# Reading a minibinder interface through its side chains

The target is a DUF1496 domain-containing protein from Serratia: MKATVLCITPSEEAVGYLTAGKQYDIESTCSDGKCVRVIDDQGDEISIFVDQSSYGKFRELPKL

The starting design is a minibinder of 93 residues: NPLSAKQRRRLRRRARRLMTGGSREYRRLLRRYPGKSPLLRFLFQLAEEFFLRAKEYARKADAGEDVDQSIRNALRFAVYFVLTLRLIKRIAQ

Co-folded model of the target and the binder:
């Protein structure tokens, strides 16, 4: 089972591409582990800087 | 300067190609050059903001909202996205 990032609240600009409450599979991790790549609701690969993102507020959920 | 149907298709395709190719390059750069410096982190985030703007204008064009201007803006921000990635690569090397 893949680790995920939970979209808590998409930003106003991102509401068409991310859904509040949805978990997105982490496709890859970037940089120092503070950025993840996910597939958005439109099928595009995007980067979520988990501590500060222009896409909104997110929380990384541990792999179980 | 209205766009012909052929021009609309060509410009939409070009913007899409830049976004797709640029997204792969972005992933490659993030893996190779960790964003440890404040400058690189800022540039990665700026590139992502240009990508988001290009996506939104592409969506507007697909929805029929100011189609010609939306297509032109989608291409403009797709180009800004790719140029920012080139700057990241130049600085990181």
């Amino acid at each position: 089972m893949k680790a995920t990032v939970l979209c808590i609240t998409p930003s106003e600009e991102a509401v068409g591409y991310l859904t509040a409450g949805k978990q997105y599979d982490i496709e890859s991790t970037c940089s120092d582990g503070k950025c993840v790549r996910v597939i958005d609701d439109q099928g595009d690969e995007i980067s979520i800087f988990v501590d500060q993102s222009s896409y909104g507020k997110f929380r990384e959920l541990p792999k179980l | 300067n209205p766009l012909s149907a052929k021009q609309r298709r060509r410009l939409r395709r070009r913007a899409r190609r830049l976004m797709t190719g640029g997204s792969r390059e972005y992933r490659r750069l993030l893996r190779r050059y960790p964003g440890k410096s404040p400058l690189l982190r800022f540039l990665f985030q700026l590139a992502e903001e240009f990508f988001l703007r290009a996506k939104e204008y592409a969506r507007k064009a697909d929805a029929g909202e100011d189609v010609d201007q939306s297509i032109r803006n989608a291409l403009r921000f797709a180009v800004y996205f790719v140029l920012t990635l080139r700057l990241i690569k130049r600085i990181a090397q």

At the site, the target's strands present R37, S47, F49 and the acidic D40, D44 and E45. Its loops add Y17, C30, S54 and Y55, and a helix supplies E13 and A14. The binder faces them with two helices and the connecting loop. All structures and binding effects here are computed estimates that only experiments could confirm.

Each mutant is compared with the working design, the best one up to that point. Target residues are always identified as such, and all others belong to the binder.

## Helix 2 and the loop before it

What happens when helix 2 receives F44→V/E48→W? The pair is predicted to be strongly deleterious and is set aside. F44 only grazes target F49, while E48 hydrogen-bonds to target S47 and Y55. The mutant cannot be placed reliably on the target, and the effects of its two replacements cannot be separated.

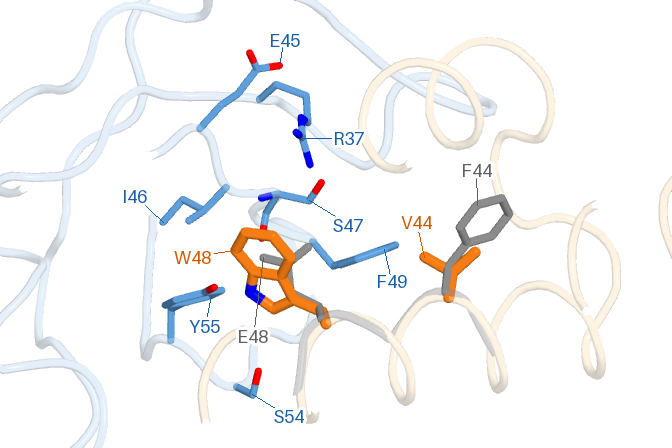
F44→V/E48→W overlaid on the earlier pose near target S47, F49 and Y55, with old side chains gray, new ones orange and target residues blue. Dashes in these pictures mark polar contacts in a single prediction; the description keeps to bonds found in a majority of the models.

How does K36→F fare in the loop? Predicted binding is stronger, and F36 joins the working design. The lysine has no lasting partner, whereas phenylalanine rests against target C30 and F49 and its backbone hydrogen-bonds to target D32. R41 also settles against target F49. The ring probably helps by covering a nonpolar patch poorly suited to a charged side chain.

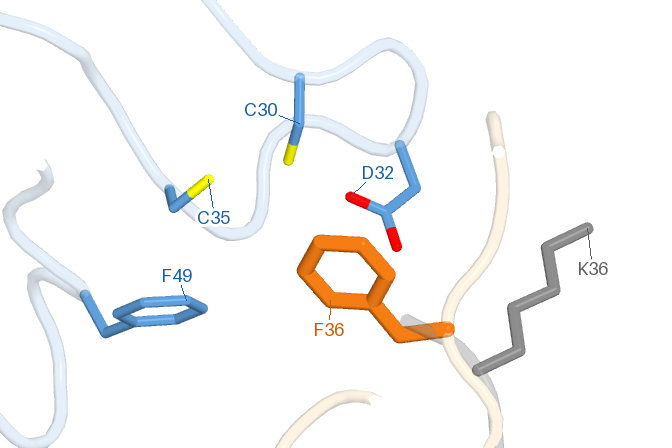
K36→F beside target C30, D32 and F49.

What about R41→N in helix 2? It is predicted to be deleterious, so arginine stays. R41 lies against target F49 and forms a salt bridge with target D51. Short, neutral asparagine only brushes that ring, and Q45 loses its hydrogen bond to the backbone of target Q52. Both reach and charge may matter here.

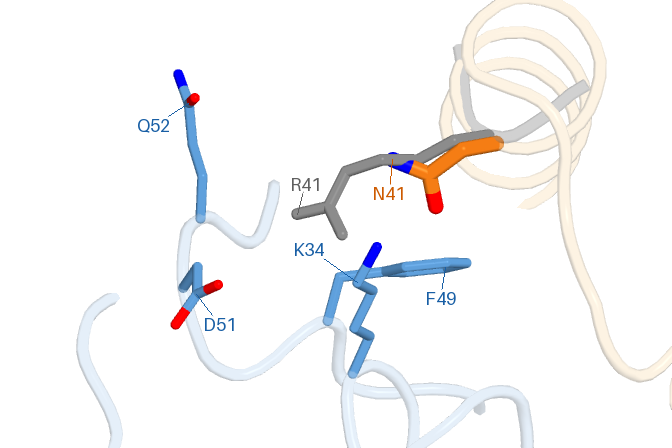
R41→N with target F49, D51 and Q52.

What do two tyrosines, F51→Y/E56→Y, do farther along? They make predicted binding much stronger, and both are carried forward. F51 only skims the surface, but Y51 touches and hydrogen-bonds to target D44. Position 56 trades a hydrogen bond with target Y17 for packing on target E13, while R59 takes over from L52 against target Y17. A new hydroxyl and one fewer negative charge plausibly suit this acidic region, though neither replacement can be credited alone.

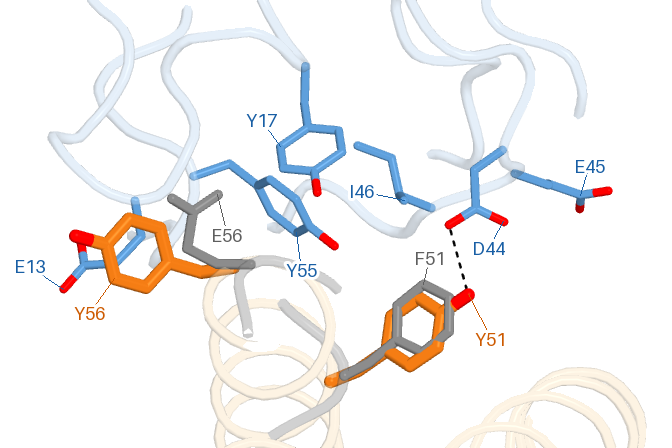
F51→Y/E56→Y among target E13, Y17 and D44.

## Facing the target's strands

Turning to helix 1, what follows from Y26→W? Predicted binding is weaker, and the replacement is dropped. Tyrosine contacts target R37 and S47, and tryptophan keeps only the serine. Although S23 and R27 gain contacts, E48 loses its packing on target S47 and its hydrogen bonds to that residue's backbone and to target Y55. The larger ring may disturb the seating of E48.

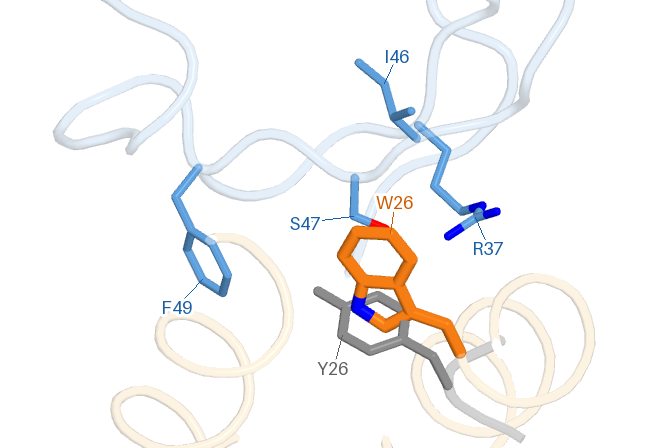
Y26→W next to target R37 and S47.

How does the interface respond to E48→M? This replacement is predicted to be strongly deleterious, so E48 remains. Glutamate hydrogen-bonds to the backbone and side chain of target S47 and to target Y55, while the mutant has no dependable bound arrangement. Methionine offers similar reach but presumably cannot stand in for the carboxylate as an acceptor.

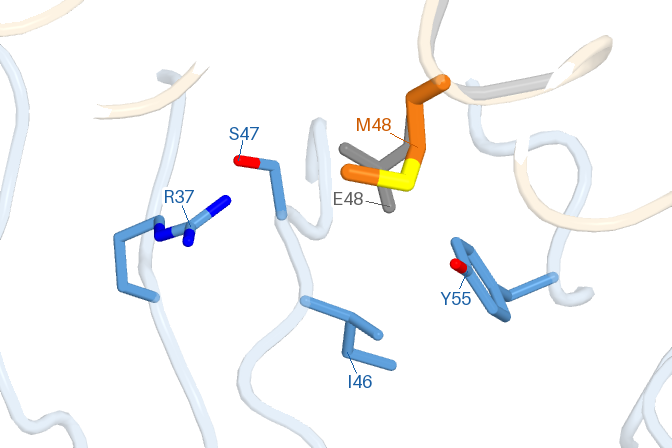
E48→M overlaid on the earlier pose near target S47 and Y55.

What comes of L30→Q/Y51→I, one replacement in each helix? Predicted binding is much weaker, and neither is kept. Position 30 exchanges packing on target C35 and R37 for hydrogen bonds to target R37 and S47. I51 loses touch with target D44, and K55 loses its salt bridges to target D40 and D44 and its backbone bond to target Y17. The new hydrogen bonds apparently cannot compensate, though either replacement could be responsible.

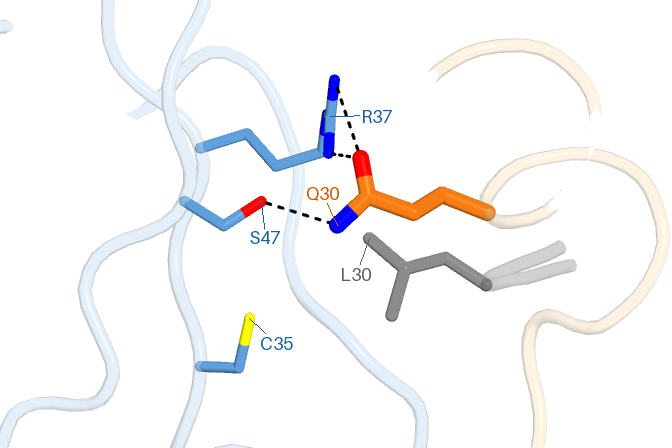
L30→Q facing target C35, R37 and S47.

And L30→R by itself? It is predicted to be strongly deleterious, leaving leucine in place. No trustworthy complex emerges to show new contacts. Since L30 lies against target C35 and R37, a reasonable inference is that arginine spoils a nonpolar contact and brings like charges together.

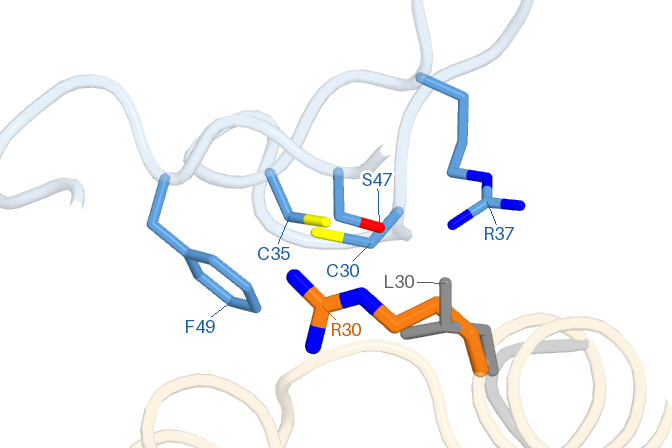
L30→R overlaid on the earlier pose beside target C35 and R37.

What is the effect of F44→D? Predicted binding becomes much weaker, and F44 is retained. The phenylalanine makes only glancing contact with target F49, yet the mutant finds no convincing placement. The contacts do not explain so large an effect. Perhaps a charge is costly in this nonpolar neighborhood, or the ring supports the binder's own fold.

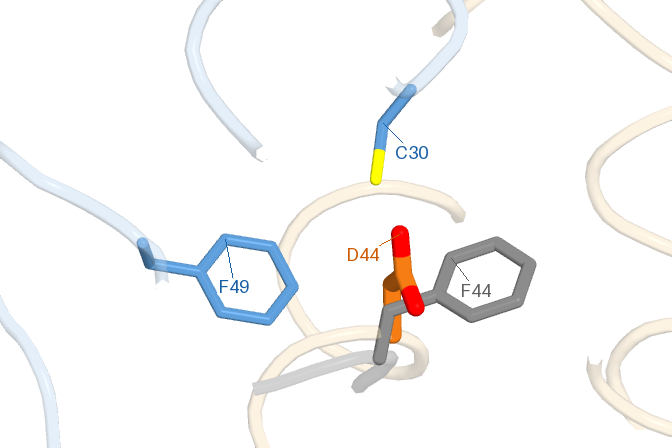
F44→D with target C30 and F49.

Where does Y26→T lead? It is predicted to be beneficial and enters the working design. Threonine still touches target R37 but leaves target S47, and S23 gains hydrogen bonds to target R37 and the backbone of target E45. Meanwhile, Y51 lets go of target D44. S23 also gains bonds in the tryptophan mutant, so threonine's advantage may lie in allowing them without unsettling E48.

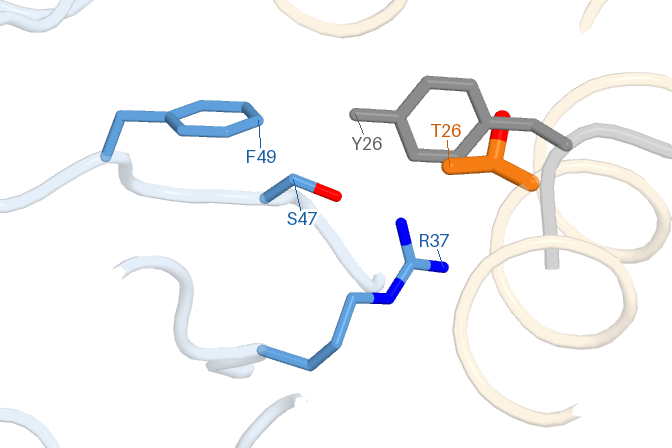
Y26→T beside target R37 and S47.

With T26 in place, how does E48→M fare? Predicted binding is again much weaker, and glutamate stays. Its hydrogen bonds to target S47 and Y55 give way to a complex too uncertain to interpret. The preference for glutamate thus holds with either tyrosine or threonine at position 26.

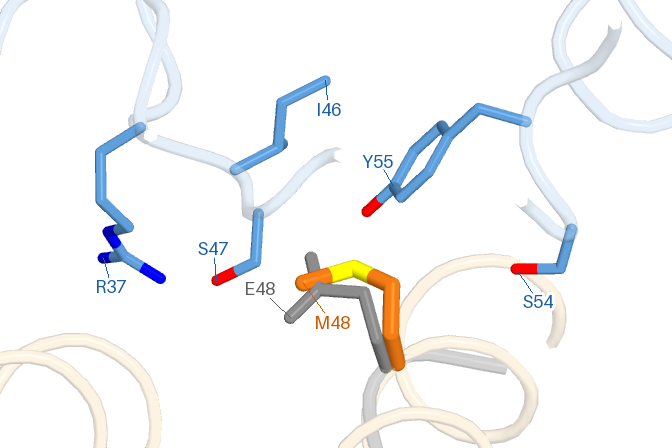
E48→M overlaid on the earlier pose among target S47, S54 and Y55.

## From the loop along helix 2

What should we expect from F36→Y/E49→N? Together they are predicted to be strongly deleterious, and both are discarded. The ring at 36 moves from target C30 and F49 to target S31 and D32, hydrogen-bonding to the serine. Position 49 touches target S54 either way, and R16 gains a salt bridge to target D44. Uncovering the nonpolar patch is a plausible cost, but N49 may contribute too.

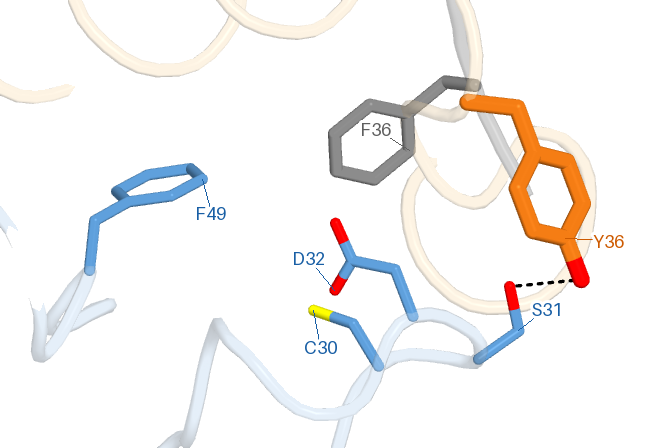
F36→Y near target C30, S31, D32 and F49.

What does a branched side chain do in E48→I? Predicted binding is far weaker, so the working design stands. The mutant has no well-defined position on the target. Isoleucine's side chain cannot accept hydrogen bonds from target S47 or Y55, and branching next to the backbone may also suit the helix less well.

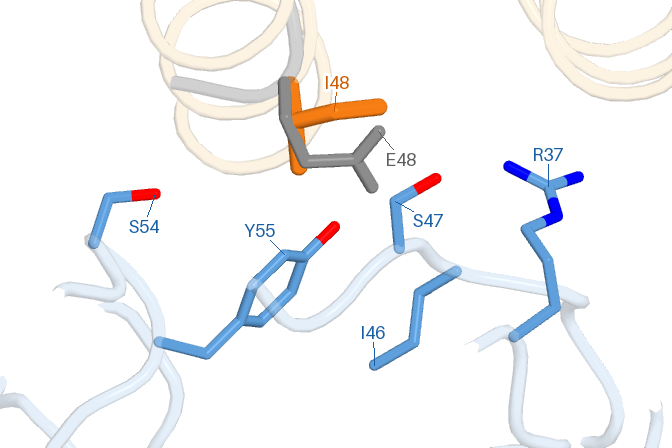
E48→I overlaid on the earlier pose by target S47 and Y55.

How about E48→L, with the branch one carbon farther out? This too is predicted to be strongly deleterious and is not adopted. Leucine favors helices, yet it gives no credible docked structure either. The missing polar bonds to target S47 and Y55 are therefore a likelier common cause than helix stability.

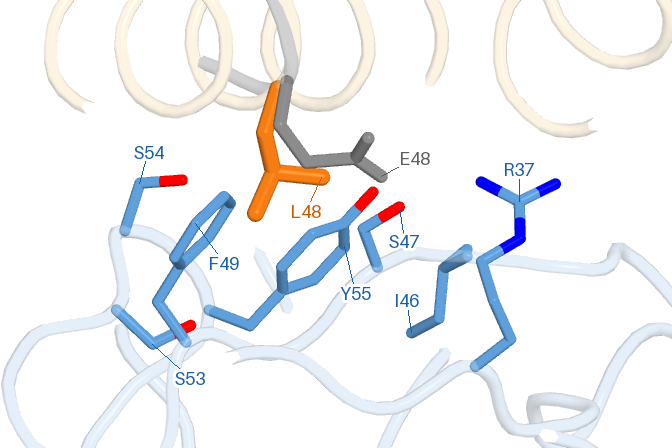
E48→L overlaid on the earlier pose near target S47, F49 and Y55.

What happens with K55→F? Predicted binding is much weaker, and lysine is kept. K55 lies along target Y17, hydrogen-bonds to it through the backbone, and forms salt bridges with target D40 and D44. The mutant's placement is unresolved, but a neutral ring presumably leaves those two acids without their partner.

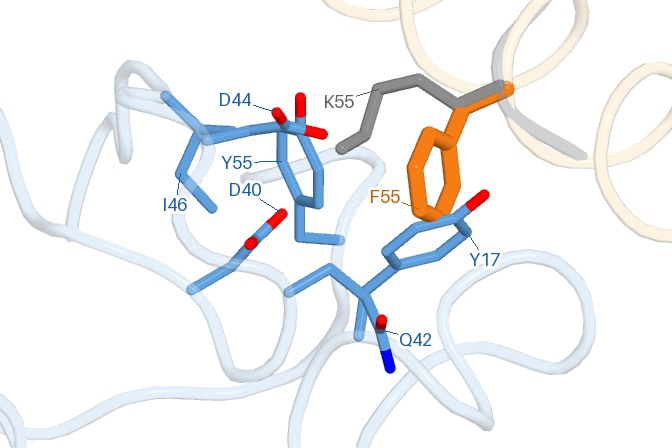
K55→F overlaid on the earlier pose among target Y17, D40 and D44.

What if the acid at 48 becomes an amide, E48→Q? The replacement is predicted to be strongly deleterious, so E48 stays. Glutamine still touches target S47 but makes none of glutamate's hydrogen bonds. T26 also loses contact with target R37, and F36 with target C30. Because the two side chains are so alike in shape, the carboxylate itself appears to matter.

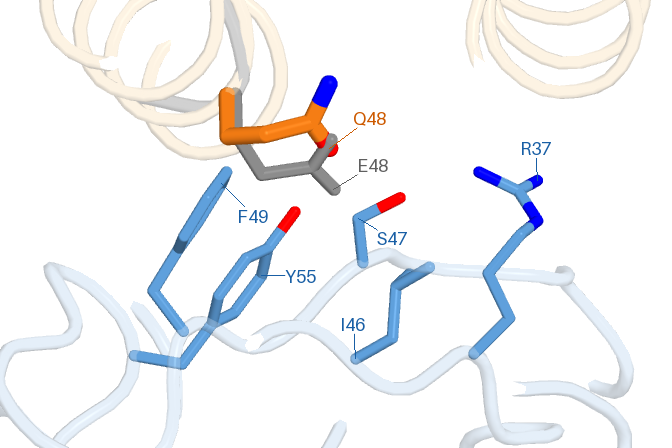
E48→Q facing target S47 and Y55.

## Beside the target's helix

How does L52→A affect the complex? It makes predicted binding much weaker and is left behind. Leucine nestles among target E13, A14, S54 and Y55, of which alanine reaches only the tyrosine. A backbone hydrogen bond to target Y17 appears at 52 but disappears at K55. A methyl group probably leaves this space underfilled.

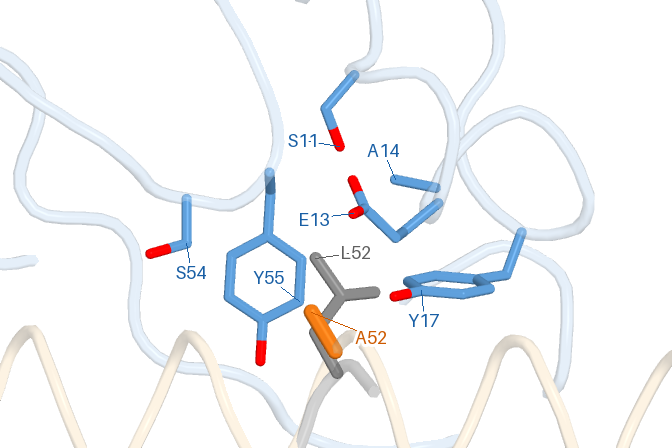
L52→A among target E13, A14, S54 and Y55.

And what is the result of T26→E/L52→W? The pair is predicted to be strongly deleterious, and the working design is unchanged. E26 replaces packing on target R37 with a salt bridge and hydrogen-bonds to target S47. W52 keeps target E13 and Y55 and hydrogen-bonds to target S54, but loses target A14. Elsewhere, F36 leaves target C30 and E48 loses a hydrogen bond to target S47. E26 may compete for that serine, or tryptophan may fit poorly; this mutant cannot distinguish the two.

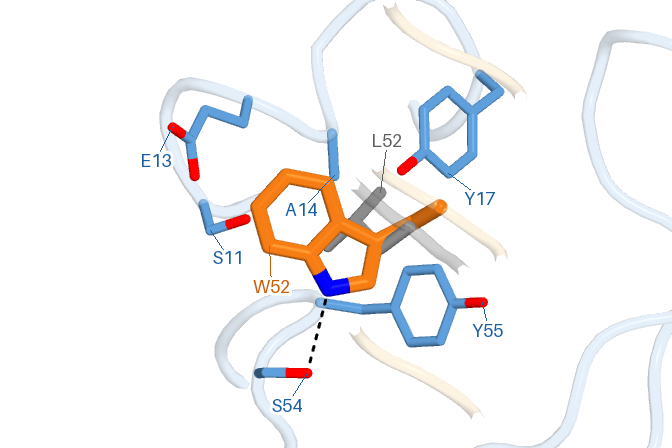
L52→W beside target E13, A14, S54 and Y55.

## The whole interface

The best design of the series carries Y26→T/K36→F/F51→Y/E56→Y, and its predicted binding is much stronger than that of the start.

Its sequence is: NPLSAKQRRRLRRRARRLMTGGSRETRRLLRRYPGFSPLLRFLFQLAEEFYLRAKYYARKADAGEDVDQSIRNALRFAVYFVLTLRLIKRIAQ

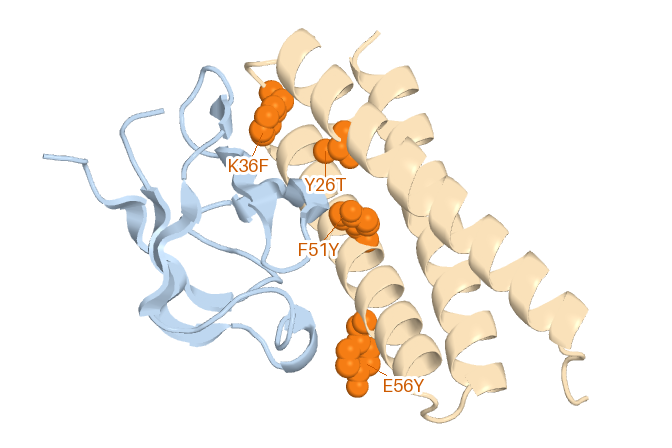
The final complex, with the target pale blue, the binder pale orange and side chains that differ from the start as orange spheres.

What does this target want from a binder? The predictions favor a helix that presents glutamate at 48 to target S47 and Y55, leucine at 52 to the space between target A14 and Y55, and lysine at 55 to target D40 and D44. Around target F49, they favor phenylalanines at 36 and 44 and a long arginine at 41. Against target R37, they prefer a compact threonine at 26 and a nonpolar leucine at 30. Tyrosines at 51 and 56 are favored as a pair, and end up resting on target I46 and E13, respectively.

The predictions argue against a hydrophobic or amide side chain at 48, tryptophan at 26, arginine at 30, asparagine at 41, aspartate at 44, alanine at 52 and phenylalanine at 55. They also discourage adding polar contacts at the expense of the nonpolar packing or the hydrogen bonds of E48.